Biochemist: Which surface does this minibinder cover on Alteribacter flavodoxin?

The target: MMRCGIIFVSMSGNTEDIADMIAAEVKNRDSSAVVEKHEMDEIEAGELSGFDVIFLGSYTWGDGDLPYEAEDFYEELEDVDLSGKAIGVFGSGDRDYPHFCSAVDMFAERAEKQGARTMLSNVKVELAPDTEEDEEQIRKLVKDCMKSLVTP

The starting binder: MLTYEERREKNARPLTPEQEEKTRRKFERLFRRRHPGPEFTEEVRREMLEALEAYLEEARQHPGQV

In silico complex, binder last:
């Protein structure tokens, strides 16, 4: 039975909306999957070892910064061995500010450094995920992560 | 389908009181984790409240980012 963890931080709901769409798509592709959603401040990074496929989500703050809620989790990732994990990364951002969705890149880079199989299809959404392109990006990320799990 | 202007207006609104209260609870959880038990002094609580207010004020100024 595949265990999926969706670990995210969101304030106004834009990034959480992506997390919900990911959860729905995972269940759509594997109705027997166990899907758990956790906010980053509610879980320690070491708990990621309990999942087969992982989605990490964060909005981008200020001039390309991690939000406060993500800082401890991001730091803890340096001490977690993610070898054998398929990890997709997602987030919302605002193109009116520099470094659009750089939090997505930061988490993806750290996850890969810790041994995870990361995706070229990580999701960066402008504002809320309410366009057809946003939905297609999310479906592709889920597809790629779940296929990566099957193909070690 | 929302236009770009409609999507920006949706995301430019102030946080709701419920969203602000949720953010306050997250800050308290984070500060209590960093300062467990007796280490969560009145001075730490004051620091937490100052950081929270600064964080919420910045969020109000950048509504498309949060």
């Amino acid at each position: 039975m595949m265990r999926c963890g969706i670990i995210f931080v969101s304030m106004s709901g834009n990034t959480e909306d992506i997390a919900d769409m990911i959860a729905a798509e995972v269940k759509n592709r594997d109705s027997s999957a166990v899907v758990e959603k956790h906010e980053m401040d509610e879980i320690e990074a070491g708990e990621l070892s309990g999942f087969d496929v992982i989605f990490l989500g964060s909005y981008t703050w200020g001039d390309g910064d991690l939000p406060y809620e993500a800082e401890d989790f991001y730091e803890e990732l340096e001490d977690v061995d993610l070898s054998g994990k398929a990890i997709g990364v997602f987030g919302s951002g605002d193109r009116d500010y520099p470094h659009f969705c750089s939090a997505v890149d930061m988490f993806a880079e750290r996850a890969e450094k810790q041994g995870a199989r990361t995706m070229l299809s990580n999701v960066k959404v402008e504002l809320a995920p309410d366009t057809e392109e946003d939905e297609e990006q999310i479906r592709k990320l889920v597809k790629d992560c779940m296929k990566s799990l099957v193909t070690p | 389908m929302l236009t770009y202007e409609e999507r920006r207006e949706k995301n430019a609104r102030p946080l709701t009181p419920e969203q602000e209260e949720k953010t306050r609870r997250k800050f308290e959880r984070l500060f209590r984790r960093r300062h467990p038990g007796p280490e969560f002094t009145e001075e730490v609580r004051r620091e937490m409240l100052e950081a929270l207010e600064a964080y919420l004020e910045e969020a109000r100024q950048h509504p498309g980012q949060v």

Structural biologist: It covers target loops bearing M11, S12, Y59, W61 and Y97, the helix starting at Y68, and flanking acids such as E39, D41, D94 and D130. All structures and binding effects here come from computation, not measurement. Substituted residues are always the binder's, and their contact partners the target's.

Biochemist: L15 rests on target M11 and S12, Q19 hydrogen-bonds to the S12 backbone, and E58 lies against W61. Would L15->H, Q19->E and E58->L be preferred over the starting parent?

Structural biologist: No, the parent is predicted to bind better. The mutant cannot be placed reliably, so its contacts cannot explain why.

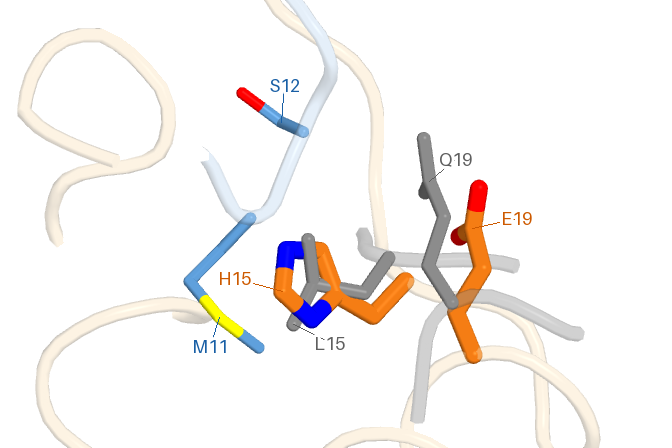
L15->H and Q19->E near target M11 and S12, with old side chains gray, new ones orange and target residues blue. These views use one predicted model apiece and draw its polar contacts as dashes; a bond that most other predictions lack is treated as absent in the text.

Biochemist: L2 has no stable partner, while K22 pairs with target E39. Would L2->E and K22->N hurt?

Structural biologist: No, probably no real effect, so the parent stays. N22 only grazes E39, suggesting a dispensable salt bridge, and E2 seems tolerated near the like-charged D130.

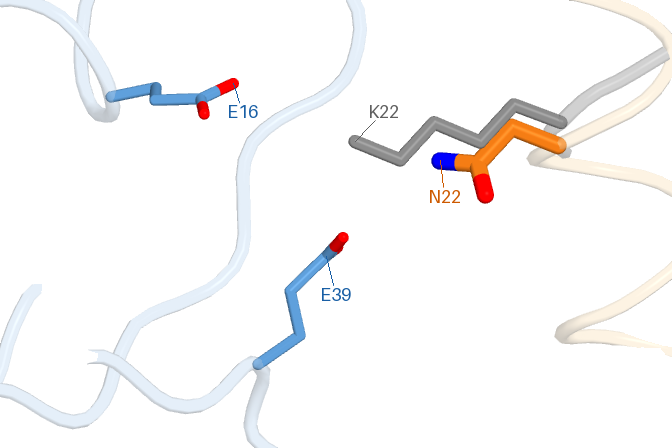
K22->N near target E16 and E39.

Biochemist: L30 touches target D41, and A59 sits against M11 and W61. Should we expect improvement from L30->E with A59->Y?

Structural biologist: No, expect a large decline. No reliable pose emerges, but an acid might be repelled by D41, and tyrosine might crowd alanine's spot.

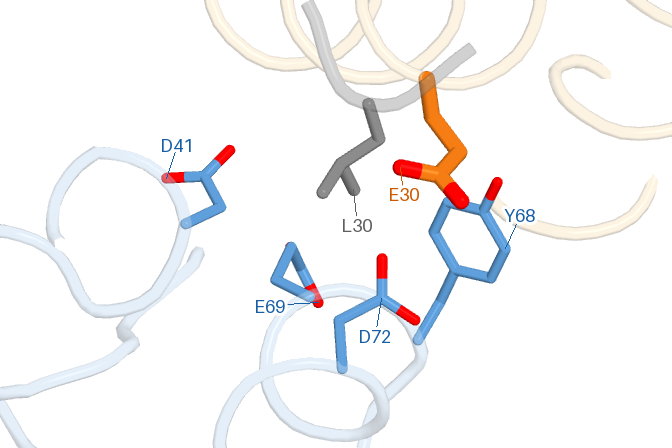
L30->E near target D41, Y68, E69 and D72.

Biochemist: L15 contacts target M11 and S12; G64 skims G93, D94 and L127. Would L15->M with G64->L be preferred?

Structural biologist: No, the predictions favor the parent. L64 reaches L127, while M15 keeps only M11. Losing S12 may outweigh the added hydrophobic contact.

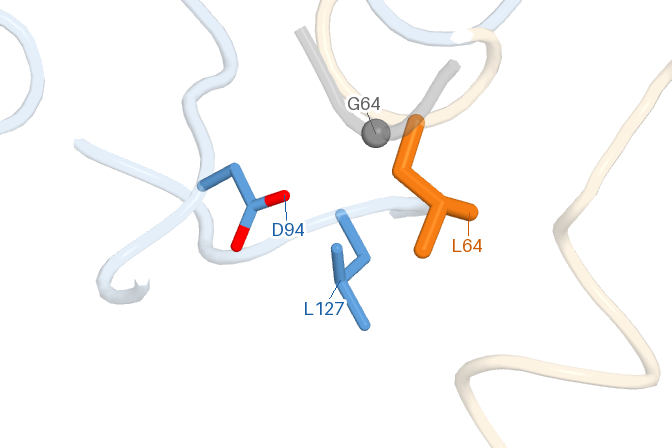
G64->L near target D94 and L127.

Biochemist: Would L2->I, R7->H and K26->M hurt? L2 is free, R7 engages the target's E126 backbone and D130, and K26 engages the S10 backbone, E39 and D41.

Structural biologist: Yes, they are predicted to hurt. I2 stays free. H7 keeps the backbone bond and touches L127, and M26 lies against D41 and E69, but both salt bridges and the S10 bond vanish. These acidic patches probably want positive charge.

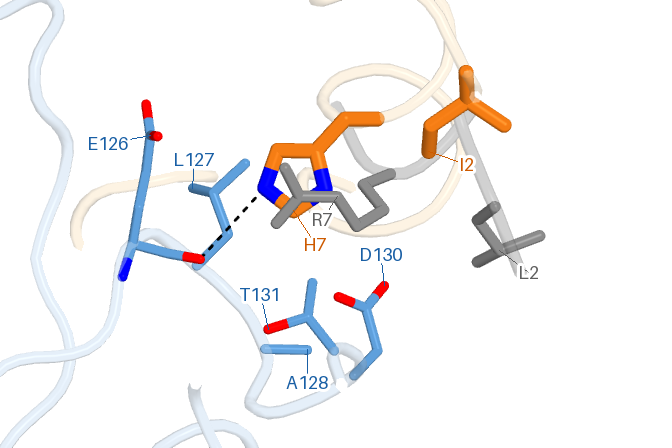
R7->H and L2->I, with target E126, L127 and D130.

Biochemist: Y55 contacts target M11, W61, Y68 and E69, hydrogen-bonding to Y59, E69 and the Y68 backbone. G64 makes only glancing contact. Should Y55->H with G64->Y improve things?

Structural biologist: No, expect a decline. H55 retains M11, W61 and Y59 but loses Y68 and E69. Y64 adds bulk without finding a firm partner.

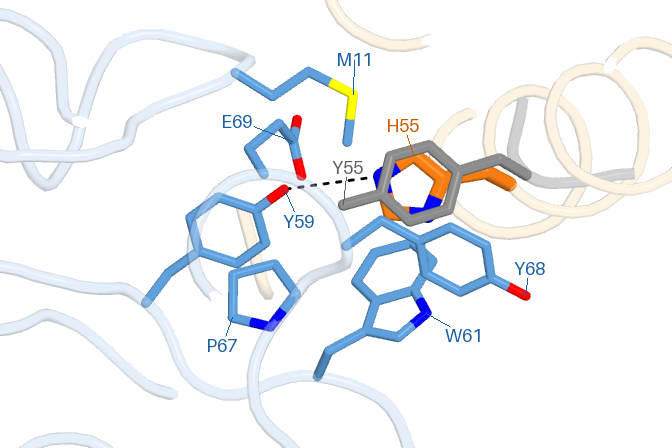
Y55->H among target M11, Y59, W61, Y68 and E69.

Biochemist: Would Y55->H be preferred if paired with Q61->M? Q61 just brushes target Y97.

Structural biologist: No, neither mutant nor parent is predicted to bind better, so the parent stays. H55 makes the same reduced contacts, and M61 none that last. That points to G64->Y as the previous mutant's likelier problem.

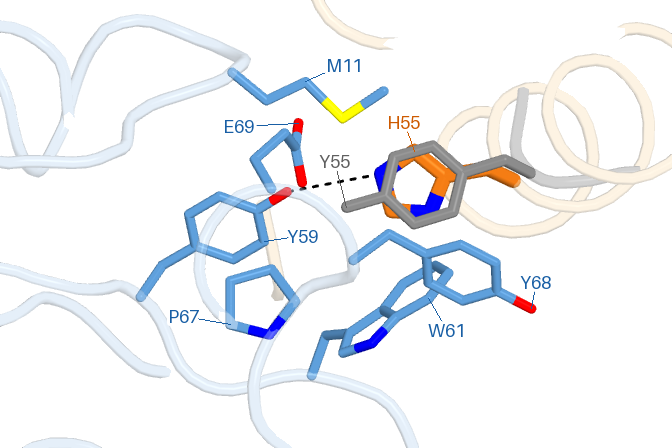
Y55->H beside target M11, W61 and Y68.

Biochemist: V66 touches target M11, Y59 and W61, its backbone bonding to M11 and S12. G64 hovers near L127. Would G64->N with V66->I hurt?

Structural biologist: No, they should actually help, and this mutant becomes the parent. N64 settles against L127, and I66 against M11, S12 and Y59, still bonded to S12. Modest enlargement may fill spare room, though the credit cannot be divided.

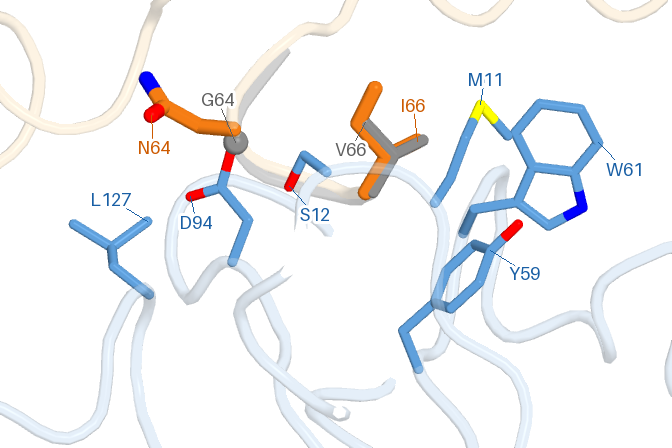
V66->I and G64->N with target M11, S12, Y59, W61, D94 and L127.

Biochemist: F27 and R34 both lean on target Y68; R34 also hydrogen-bonds to it and pairs with D72. Should we expect gains from F27->M with R34->I?

Structural biologist: No, expect weaker binding. M27 still touches Y68, but I34 loses hold of the target. A short hydrocarbon probably cannot replace arginine's reach and charge.

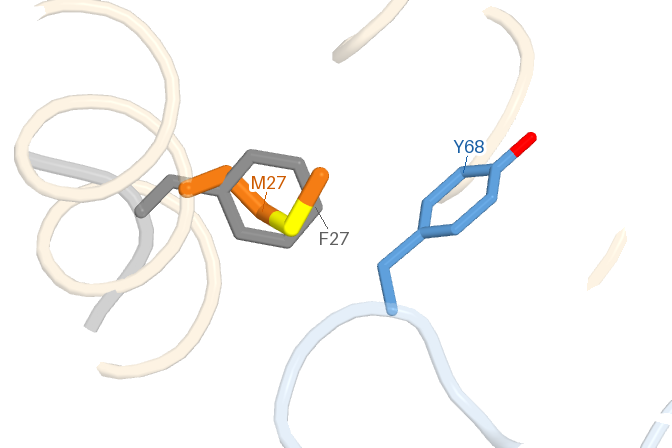
F27->M beside target Y68.

Biochemist: K26 engages the target's S10 backbone, E39, D41 and E69, while A51 has no regular partner. Would K26->R with A51->F be preferred?

Structural biologist: Yes, it is predicted to bind better and becomes the parent. R26 preserves lysine's contacts, and F51 reaches Y68. That aromatic packing plausibly helps, although arginine may contribute. The gain comes despite binder Y55 losing its bonds to Y59 and E69.

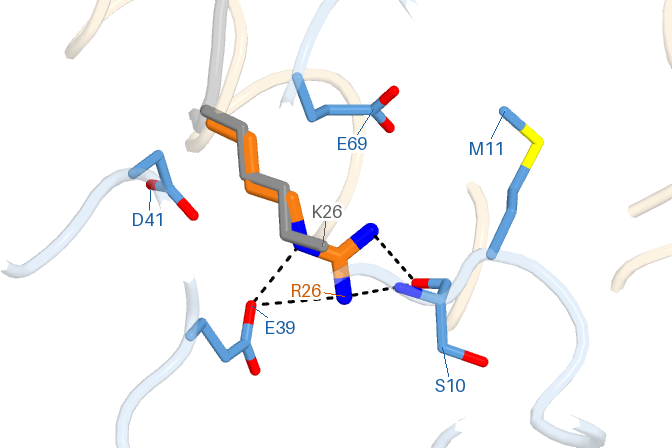
K26->R among target S10, E39, D41 and E69.

Biochemist: L56 grazes target M11, and A59 nestles against M11 and W61. Would L56->Y with A59->V hurt?

Structural biologist: Yes, badly, in the prediction. Y56 finds no partner, and V59 loses W61. Both enlargements of A59 accompany large declines, suggesting tight space, though neither came alone.

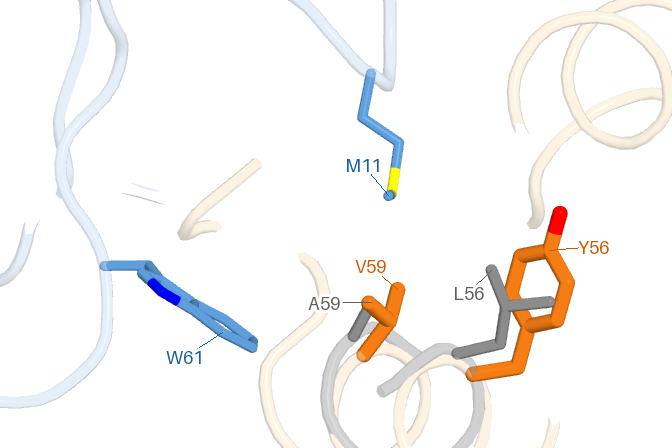
A59->V and L56->Y near target M11 and W61.

Biochemist: N11 hydrogen-bonds to target N14 and touches L127; K22 now lacks a steady partner. Should N11->R with K22->F improve the binder?

Structural biologist: No, expect a decline. R11 trades N14 for a salt bridge with D130, and F22 meets E39. Binder R7 loses E126 and L127, so the added arginine may disturb its neighbor.

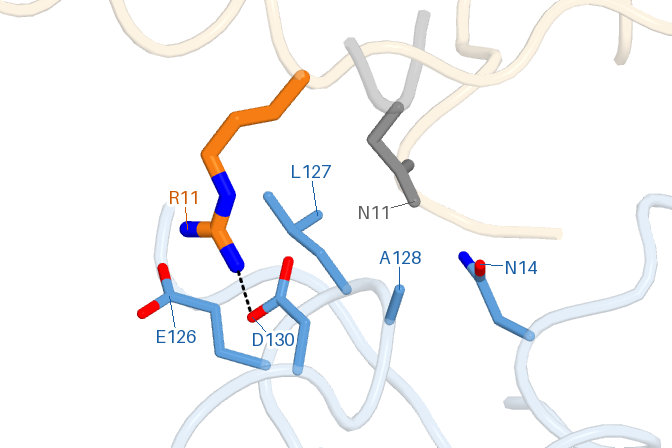
N11->R near target N14, E126, L127 and D130.

Biochemist: R34 lies on target Y68 and pairs with E71 and D72. Q65 bonds to the G62 backbone and touches Y97. Would R34->L with Q65->I be preferred?

Structural biologist: No, the parent is predicted to bind far better. L34 hardly reaches Y68, and I65 touches D94 and Y97 without bonding to G62. Stripping polar interactions from both sites is the likely cost.

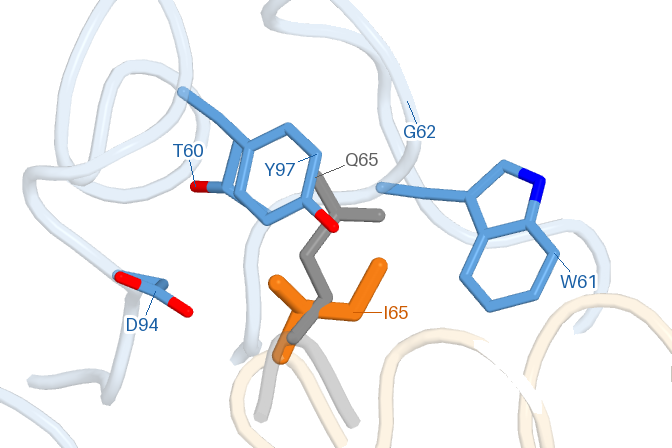
Q65->I near target G62, D94 and Y97.

Biochemist: N64 touches target D94 and L127, and I66 fits among M11, S12, Y59 and W61. Would N64->G with I66->F hurt?

Structural biologist: Yes, predicted binding weakens. G64 swaps its packing for a backbone bond to N14. F66 keeps Y59, W61 and the S12 bonds but loses M11, so the ring may fit less well.

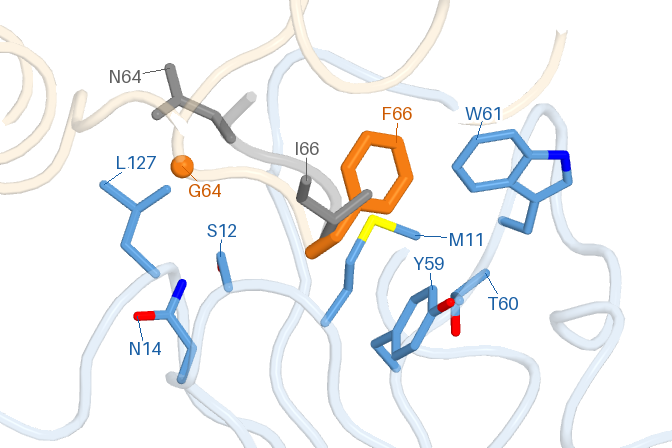
I66->F and N64->G with target M11, S12, N14, Y59, W61 and L127.

Biochemist: Should we expect improvement from I66->F with N11->Y, changing the residue that holds target N14 and L127?

Structural biologist: No, expect a decline. Y11 abandons both for D130. F66 keeps M11 this time but no longer packs against S12, and binder Q19 loses S12 too. Either ring could be responsible.

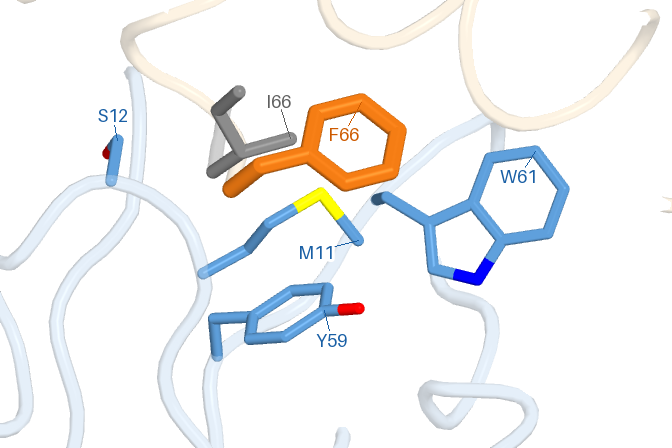
I66->F among target M11, S12, Y59 and W61.

Biochemist: F31 rests on target Y68, while binder E42 and L52 have no stable target contacts. Would F31->Q, E42->P and L52->V be preferred?

Structural biologist: Yes, this mutant is predicted to bind better and becomes the parent. Q31 hydrogen-bonds to Y68, which may suit tyrosine's polar side. P42 and V52 remain off the interface but could influence the fold.

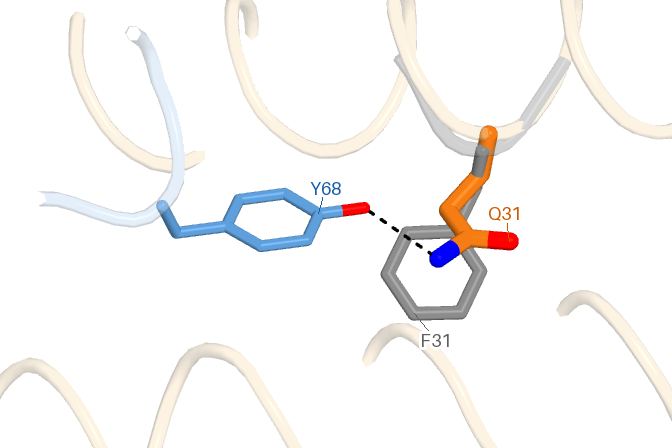
F31->Q beside target Y68.

Biochemist: F27 touches target Y68 and E69, Y55 spans M11, W61 and Y68, and Q65 holds G62 and Y97. Would F27->M, Y55->A and Q65->E hurt?

Structural biologist: Yes, a large loss is predicted. M27 and E65 keep those partners, but A55 loses M11, W61 and the Y68 backbone bond. Since histidine was tolerated once, the missing ring seems the likeliest cause, though E65 also adds charge to an acidic surface.

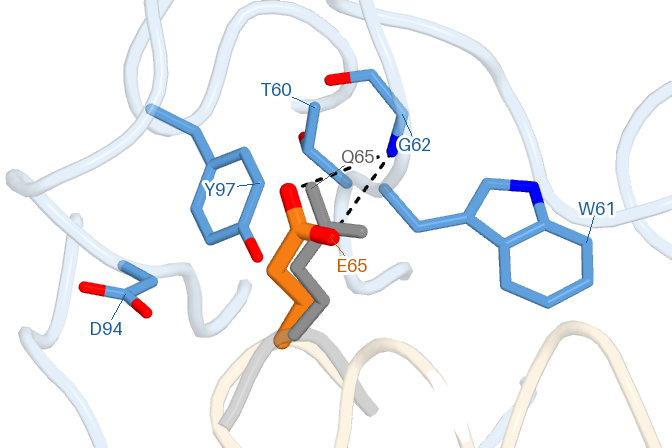
Q65->E near target W61, G62, D94 and Y97.

Biochemist: Y4 hydrogen-bonds to target D96 and E126, E58 touches W61, and Q65 bonds to G62. Should Y4->R, E58->Y and Q65->L improve binding?

Structural biologist: No, expect a decline. R4 pairs with D94, D96 and E126, and Y58 covers W61 and G62, but L65 keeps only Y97. The bonds from binder N11 to N14 and Q19 to S12 also disappear, and these losses may outweigh the new salt bridges.

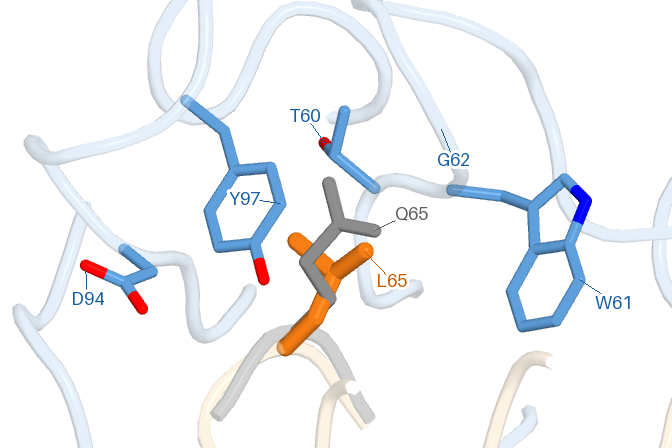
Q65->L near target G62 and Y97.

Biochemist: Which design comes out best?

Structural biologist: The one carrying K26->R, F31->Q, E42->P, A51->F, L52->V, G64->N and V66->I. It is predicted to bind far better than the start, with a confidently modelled interface.

Its sequence: MLTYEERREKNARPLTPEQEEKTRRRFERLQRRRHPGPEFTPEVRREMLEFVEAYLEEARQHPNQI

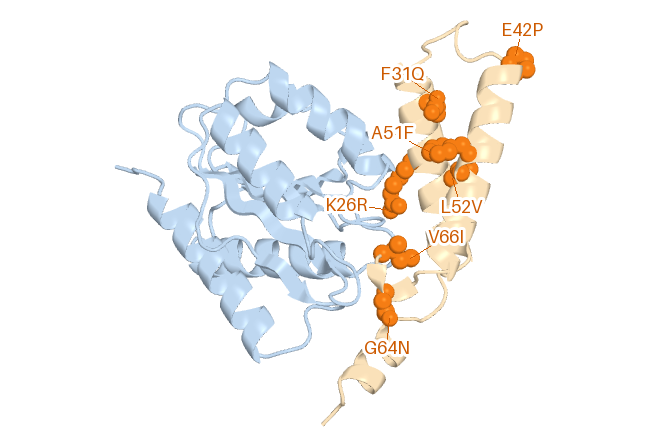
The final complex, with the target pale blue, the binder pale orange and side chains that differ from the start as orange spheres.

Biochemist: So what does this target want?

Structural biologist: The predictions favor close packing around target M11 and W61, from binder L15, a ring at 55, a small A59 and a branched I66. Target Y68 suits aromatic neighbors at 27 and 51, with a hydrogen-bonding Q31. Around these, arginines at 7, 8, 26, 29, 33 and 34 meet the target's acids, while amides at 11, 19 and 65 supply hydrogen bonds and N64 adds compact packing.

They disfavor enlarging 11 or 59, large hydrophobic groups at 64, phenylalanine at 66, an acid at 30, and hydrophobic replacements at 26, 34 or 65. Extra salt bridges do not guarantee a predicted gain. Because substitutions always came in groups, each positional preference remains an inference.